# Minibinder design against a dinitrogenase iron-molybdenum cofactor biosynthesis domain-containing protein

Bacterial target, possibly one domain of the protein: MIRIAIPIFRNKVSPVFDSCTRVFLVDIEANREIDRKEIYLDALALTERVTILLKSGVDTVICGGISDVMASMLTGVKIDLISDITGEVDHVLKAYLDRGLDQTQFHLPGFRPDSHKKGTNARGRDHENH

Starting binder, 67 residues: SEEEELRELANQFITAVKIFKDEDKAIQIFADQFGQHPEFRKLYNELKEGKITREELIEKLKKIANQ

Computed backbone of the complex, before any changes:
Amino acid sequence: MIRIAIPIFRNKVSPVFDSCTRVFLVDIEANREIDRKEIYLDALALTERVTILLKSGVDTVICGGISDVMASMLTGVKIDLISDITGEVDHVLKAYLDRGLDQTQFHLPGFRPDSHKKGTNARGRDHENH
Amino acid sequence: SEEEELRELANQFITAVKIFKDEDKAIQIFADQFGQHPEFRKLYNELKEGKITREELIEKLKKIANQ
């Protein structure tokens, strides 16, 4: 089982992580959603946001815009980050499970598809992807 | 409430401006995602019609976020 955190606004991925108020925690087993619940981050400082996700057993964050500071905090505690995502939560989650989240319809303007996991924005990555 | 929701949207917009360091990008993202929100749509239409400037839109959203 893996747990995914998705910042939301109504039924859509929140445009930004740093000031989002609500997060879905989605449990995945055998490549299927088996549970979903909502938690609240309103008025929490950035370090508190990371701590609550870590204590909740979050393995991966799928979000929209995110500050470099917040992204570094998440990757520093070994939470995987997929950022600059836009769309309805159910569509984004289905695309994630189908390995189709790289499609441009799910990305904010100016997103580069291969930069979101490593924190490096280098162009022309090598074949072995170091 | 609609007022709290608008305040949350406004606060997230101000955050988006800071994160993206690009006011036009933030406006576009929010127009694409929240163009059906009645109060945001009204402000965005005023911007498109030239009734307010980009700076006036951002100032209005800042005031809403701080209510």
């Amino acid at each position: 089982m893996i747990r995914i955190a998705i910042p939301i606004f109504r039924n859509k991925v929140s445009p930004v992580f740093d000031s989002c108020t609500r997060v879905f925690l989605v449990d995945i087993e055998a490549n299927r959603e088996i549970d979903r619940k909502e938690i609240y981050l309103d008025a929490l400082a950035l370090t508190e946001r990371v701590t609550i996700l870590l204590k909740s057993g979050v393995d991966t964050v799928i979000c929209g815009g995110i500050s470099d500071v917040m992204a570094s905090m998440l990757t520093g505690v070994k939470i995987d980050l997929i950022s600059d995502i836009t769309g309805e939560v159910d569509h984004v989650l289905k695309a994630y499970l189908d390995r189709g989240l790289d499609q441009t319809q799910f990305h904010l303007p100016g997103f580069r598809p291969d930069s979101h996991k490593k924190g490096t924005n280098a162009r022309g990555r090598d074949h072995e992807n170091h | 409430s609609e007022e709290e929701e608008l305040r949350e949207l406004a606060n997230q917009f101000i955050t988006a401006v800071k994160i993206f360091k690009d006011e036009d990008k933030a406006i576009q993202i929010f127009a694409d995602q929240f163009g059906q929100h009645p109060e945001f749509r009204k402000l965005y239409n005023e911007l498109k019609e030239g009734k307010i400037t980009r700076e006036e839109l951002i100032e209005k959203l800042k005031k809403i976020a701080n209510q």

The site consisted mostly of target loops. The binder's first helix ran from target F9, R10 and R22, past S14, V16 and S19, to G65, I66 and S67. Its second helix met target K12, P15, T86, L108 and P109.

All structures and binding outcomes here are computed predictions, not measurements. Each round tested mutations on the template, the best design so far.

## Round 1

The mutations were E to D at position 5, F to Y at 20, I to P at 29 and Q to F at 33. Predicted binding was stronger, and this became the template.

F33 traded hydrogen bonds with target K12 and T86 for packing against F9, K12 and P15, a largely nonpolar patch suited to a ring. P29 rested on target P15 and L108, Y20 hydrogen-bonded to the target's I66 backbone, and D5 kept the salt bridge to target R10. No single mutation could be credited.

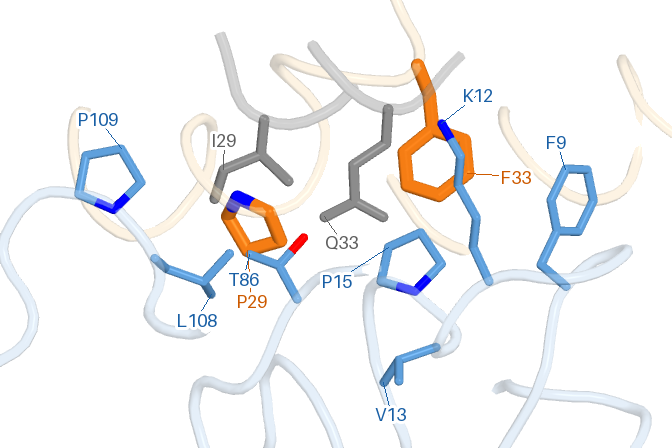
Q to F at 33 and I to P at 29 near target F9, K12, P15 and L108, with old side chains gray, new ones orange and target residues blue. Throughout, dashed lines are the polar contacts of just the one model drawn; the text counts only contacts that most of the models share.

## Round 2

T to L at position 15 made predicted binding much weaker. T15 had touched target V16 and S19 and hydrogen-bonded to S19. Leucine, larger and without a hydroxyl, lost all this and lay against charged target D18, probably a poor partner.

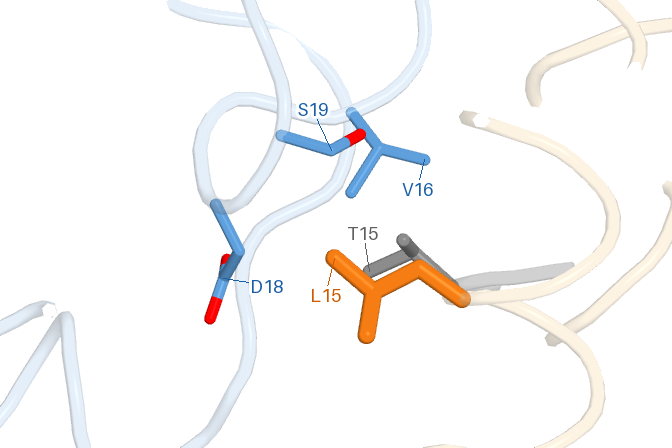
T to L at 15, with target V16, D18 and S19.

## Round 3

This round combined E to W at position 2, L to V at 9, Y to K at 20 and Q to M at 36. The set was expected to hurt badly.

K20 kept the bond to target I66 and added a salt bridge to D84. However, M36 lost glutamine's hydrogen bond to target R10, which W2 only grazed. V9 still touched target F9. The new charge pair did not rescue the set, and the culprit was not isolated.

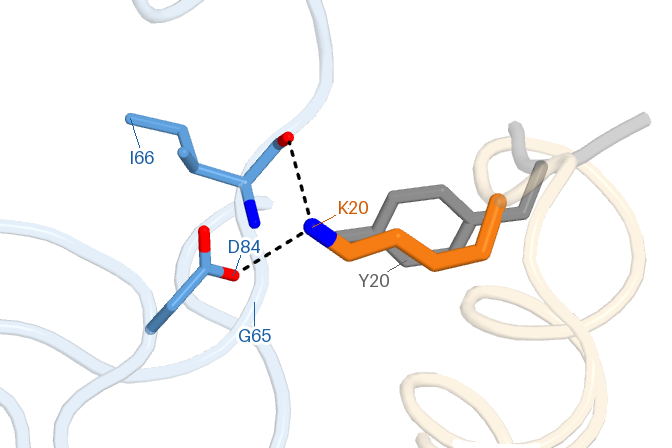
Y to K at 20, with target G65, I66 and D84.

## Round 4

With I to H at position 19, predicted binding fell sharply. Isoleucine had sat against target I66 and S67, whereas histidine touched D18 and S67. The polar ring likely replaced the hydrophobic contact with I66 poorly.

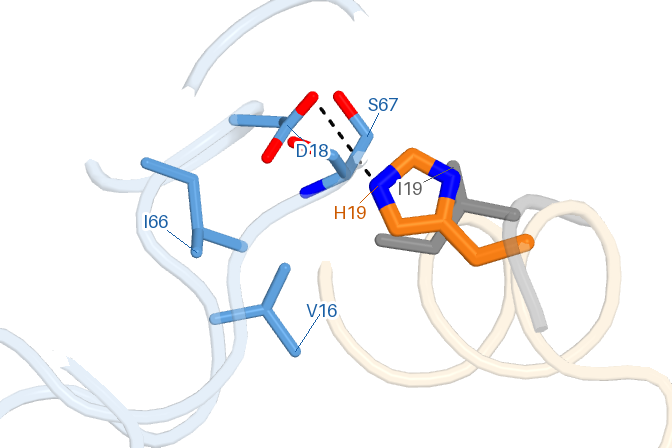
I to H at 19, with target V16, D18, I66 and S67.

## Round 5

Q to M at position 12 was expected to hurt. Methionine packed against target F9, P15 and V16, but gave up glutamine's hydrogen bonds to S14 and the V16 backbone. Those bonds apparently mattered more than extra nonpolar contact.

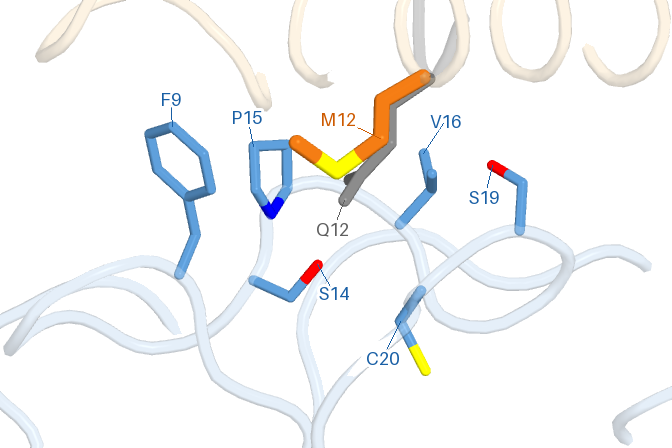
Q to M at 12, with target F9, S14, P15 and V16.

## Round 6

H to F at position 37 gave stronger predicted binding and was carried forward. Histidine had made no lasting target contact, while phenylalanine lay against target R10. Binder E2 also gained a salt bridge to that arginine, and D5 packed against it. Aromatic rings pair well with arginine, so F37 may have helped hold it among the binder's acids.

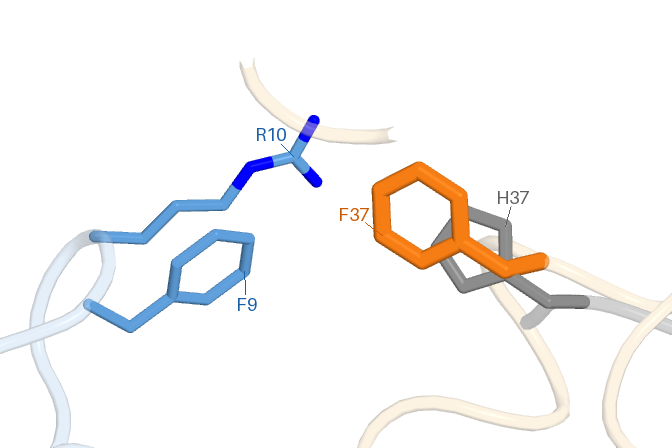
H to F at 37, with target F9 and R10.

## Round 7

Q to D at position 36 left predicted binding about the same, so the template kept glutamine. A hydrogen bond to target R10 became a salt bridge. With binder E2 and D5 already paired to R10, another acid perhaps had little to add.

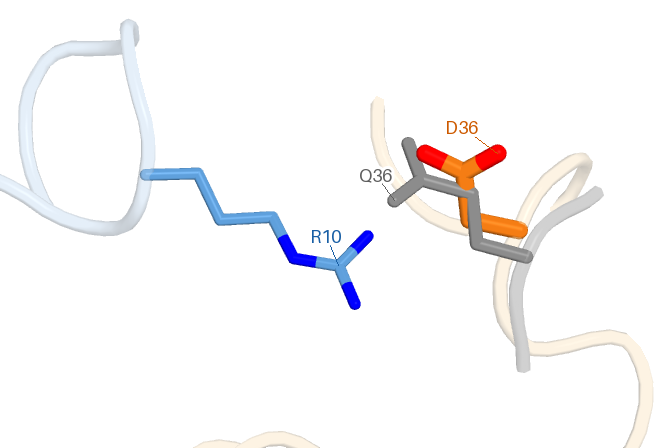
Q to D at 36, with target R10.

## Round 8

After E to D at position 23, predicted binding was far weaker. Neither residue made steady contact with the target. Elsewhere, binder Q28, P29 and F37 lost their packing with target P109, P15 and R10 respectively, while Q12 and F30 gained contacts. The second helix may have shifted, but the contacts gave no direct explanation.

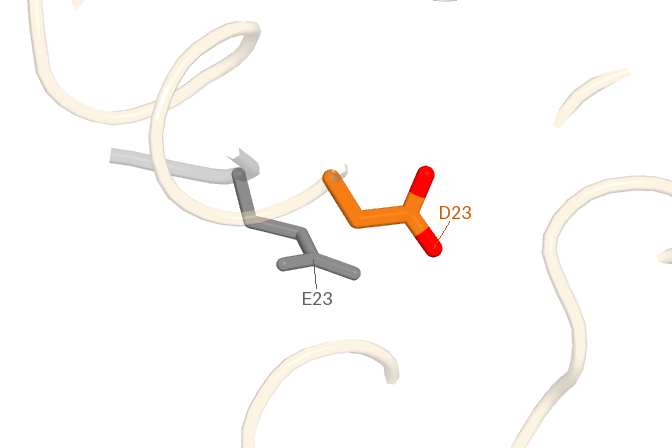
E to D at 23, with no target residue near enough to draw.

## Round 9

F to V at position 34 was expected to help, and the variant became the template. F34 no longer touched the target consistently, and neither did valine. Binder Q12 regained contact with target P15. The smaller side chain possibly let its neighbours settle, though the cause remained unclear.

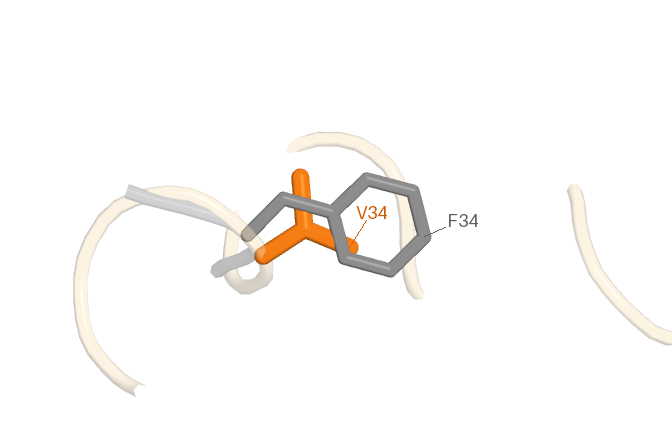
F to V at 34, with no target residue near enough to draw.

## Round 10

Reverting D to E at position 5 weakened predicted binding. In this template, aspartate formed salt bridges to both target R10 and R22. Glutamate kept only the R10 bridge, and binder E2 lost its own. The shorter acid seemed to fit better between the arginines.

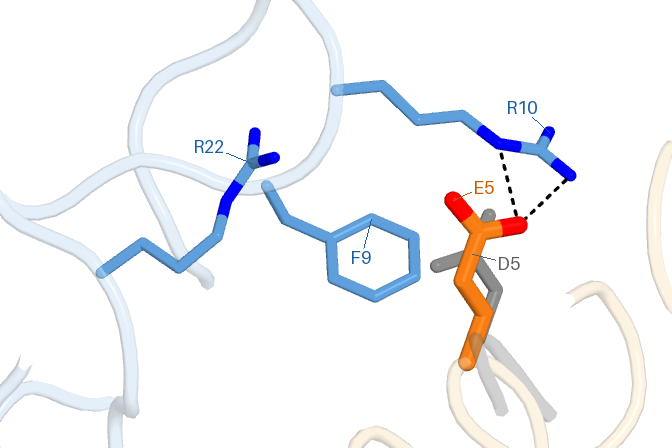
D to E at 5, with target F9, R10 and R22.

## Round 11

The mutations were F to M at position 13, P to I at 29, F to Y at 37 and L to A at 61. Predicted binding was essentially unchanged, and the template stayed.

Positions 13 and 61 made no steady target contact before or after. I29 touched target P15 as proline had, while Y37 kept target F9 but lost R10. Binder E2 also lost its bridge to R10, and K25 gained bonds to target D84 and P109. Gains and losses may have cancelled.

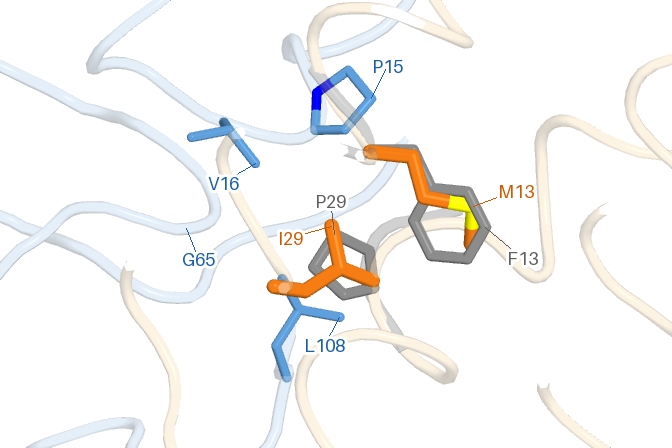
P to I at 29 and F to M at 13, with target P15, V16, G65 and L108.

## Round 12

E to I at position 2, I to L at 19, P to A at 29 and F to Y at 30 together produced much weaker predicted binding.

L19 still met target I66 and S67. I2 could not form the salt bridge to target R10, A29 only brushed target P15 and L108, and Y30 lost phenylalanine's packing on P15 and V16. Binder Q12 also lost its bond to the target's V16 backbone. Any of these losses could have contributed.

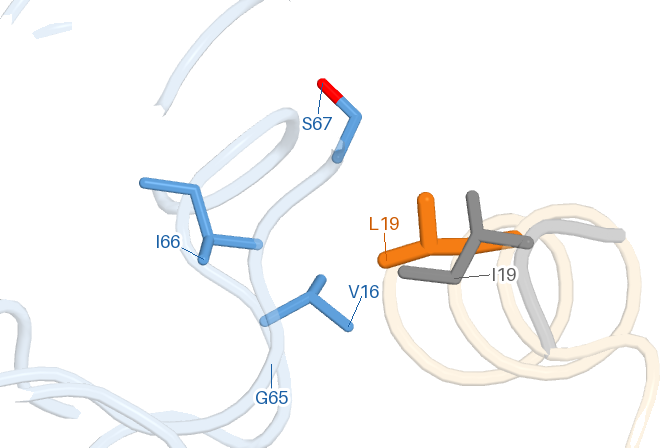
I to L at 19, with target V16, G65, I66 and S67 and the old binder overlaid on the new pose.

## Round 13

This round joined E to A at position 8, L to F at 9, N to K at 11 and F to Y at 37. Predicted binding dropped steeply.

Alanine removed E8's hydrogen bonds to target T21 and its salt bridge to R22, a plausible but unisolated cause. The new phenylalanine at 9 still touched target F9. K11 formed a salt bridge to target D42 and Y37 hydrogen-bonded to target R10, without making up the deficit.

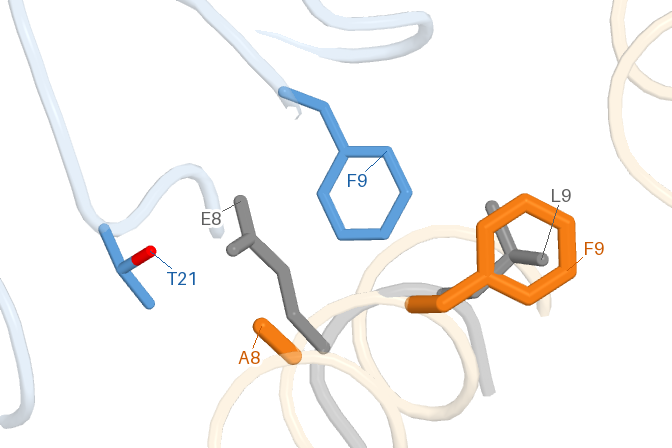
E to A at 8 and L to F at 9, with target F9 and T21 and the old binder overlaid on the new pose.

## Round 14

For F to I at position 33, the prediction was weaker binding. Isoleucine kept contact with target F9 and P15 but lost K12, suggesting that the broader ring was needed to span all three.

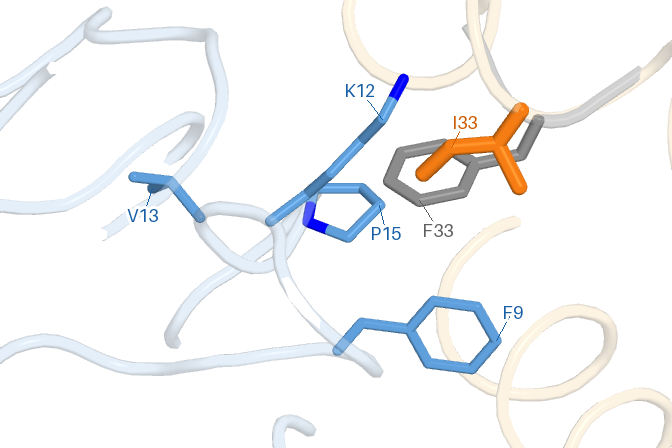
F to I at 33, with target F9, K12, V13 and P15.

## Round 15

The mutations F to T at position 30, D to W at 32, Q to L at 36 and F to Y at 37 were jointly expected to hurt a great deal.

W32 gained packing against target K12, but the smaller T30 lost target V16 and scarcely reached P15. L36 and Y37 only skimmed target R10, and binder E2 lost its bridge there. Thinner coverage of both patches probably outweighed the gain.

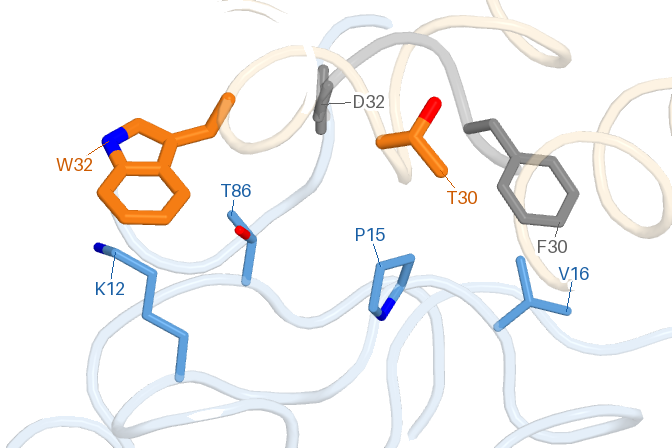
D to W at 32 and F to T at 30, with target K12, P15, V16 and T86.

## Round 16

This round paired E to D at position 2 and P to A at 29 with Q to K at 36 and F to L at 40. Predicted binding was weaker.

D2 kept the salt bridge to target R10, but K36 replaced a hydrogen bond with a positive charge beside that arginine, which was likely repulsive. A29 touched target L108 instead of P15, and position 40 remained without steady contact. The individual effects could not be separated.

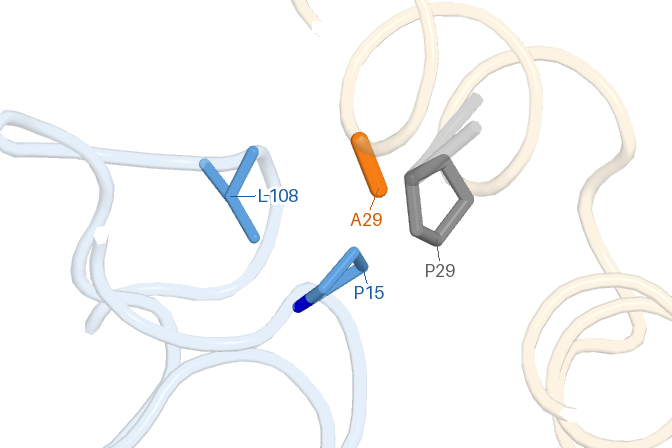
P to A at 29, with target P15 and L108.

## Best design

The round 9 template was best overall, with a confidently modelled interface and far stronger predicted binding than the start. It carried D5, Y20, P29, F33, V34 and F37.

Final sequence: SEEEDLRELANQFITAVKIYKDEDKAIQPFADFVGQFPEFRKLYNELKEGKITREELIEKLKKIANQ

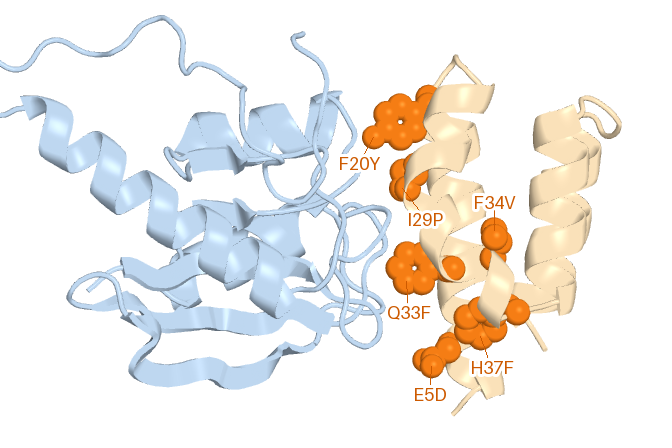
The final complex, with the target pale blue, the binder pale orange and side chains that differ from the start as orange spheres.

## What the target wants

The predictions favor acids facing target R10 and R22, with aspartate preferred to glutamate at binder position 5. Binder E2 and E8 complete this network, though neither was mutated alone. Phenylalanine at 37 suits target R10, and either glutamine or aspartate serves at 36.

Along the target's S14 to S19 stretch, they favor hydrogen-bonding side chains: glutamine at binder 12 and threonine at 15. Hydrophobic contact belongs at 19, with isoleucine against target I66, and at 33, with phenylalanine across target F9, K12 and P15. Binder L9 and F30 add packing, on less direct evidence.

The models argue against nonpolar replacements at 12 or 15, histidine at 19, isoleucine at 33 and, more tentatively, a positive charge beside target R10. Positions without direct contact also need care, since the predictions preferred glutamate to aspartate at 23 and valine to phenylalanine at 34.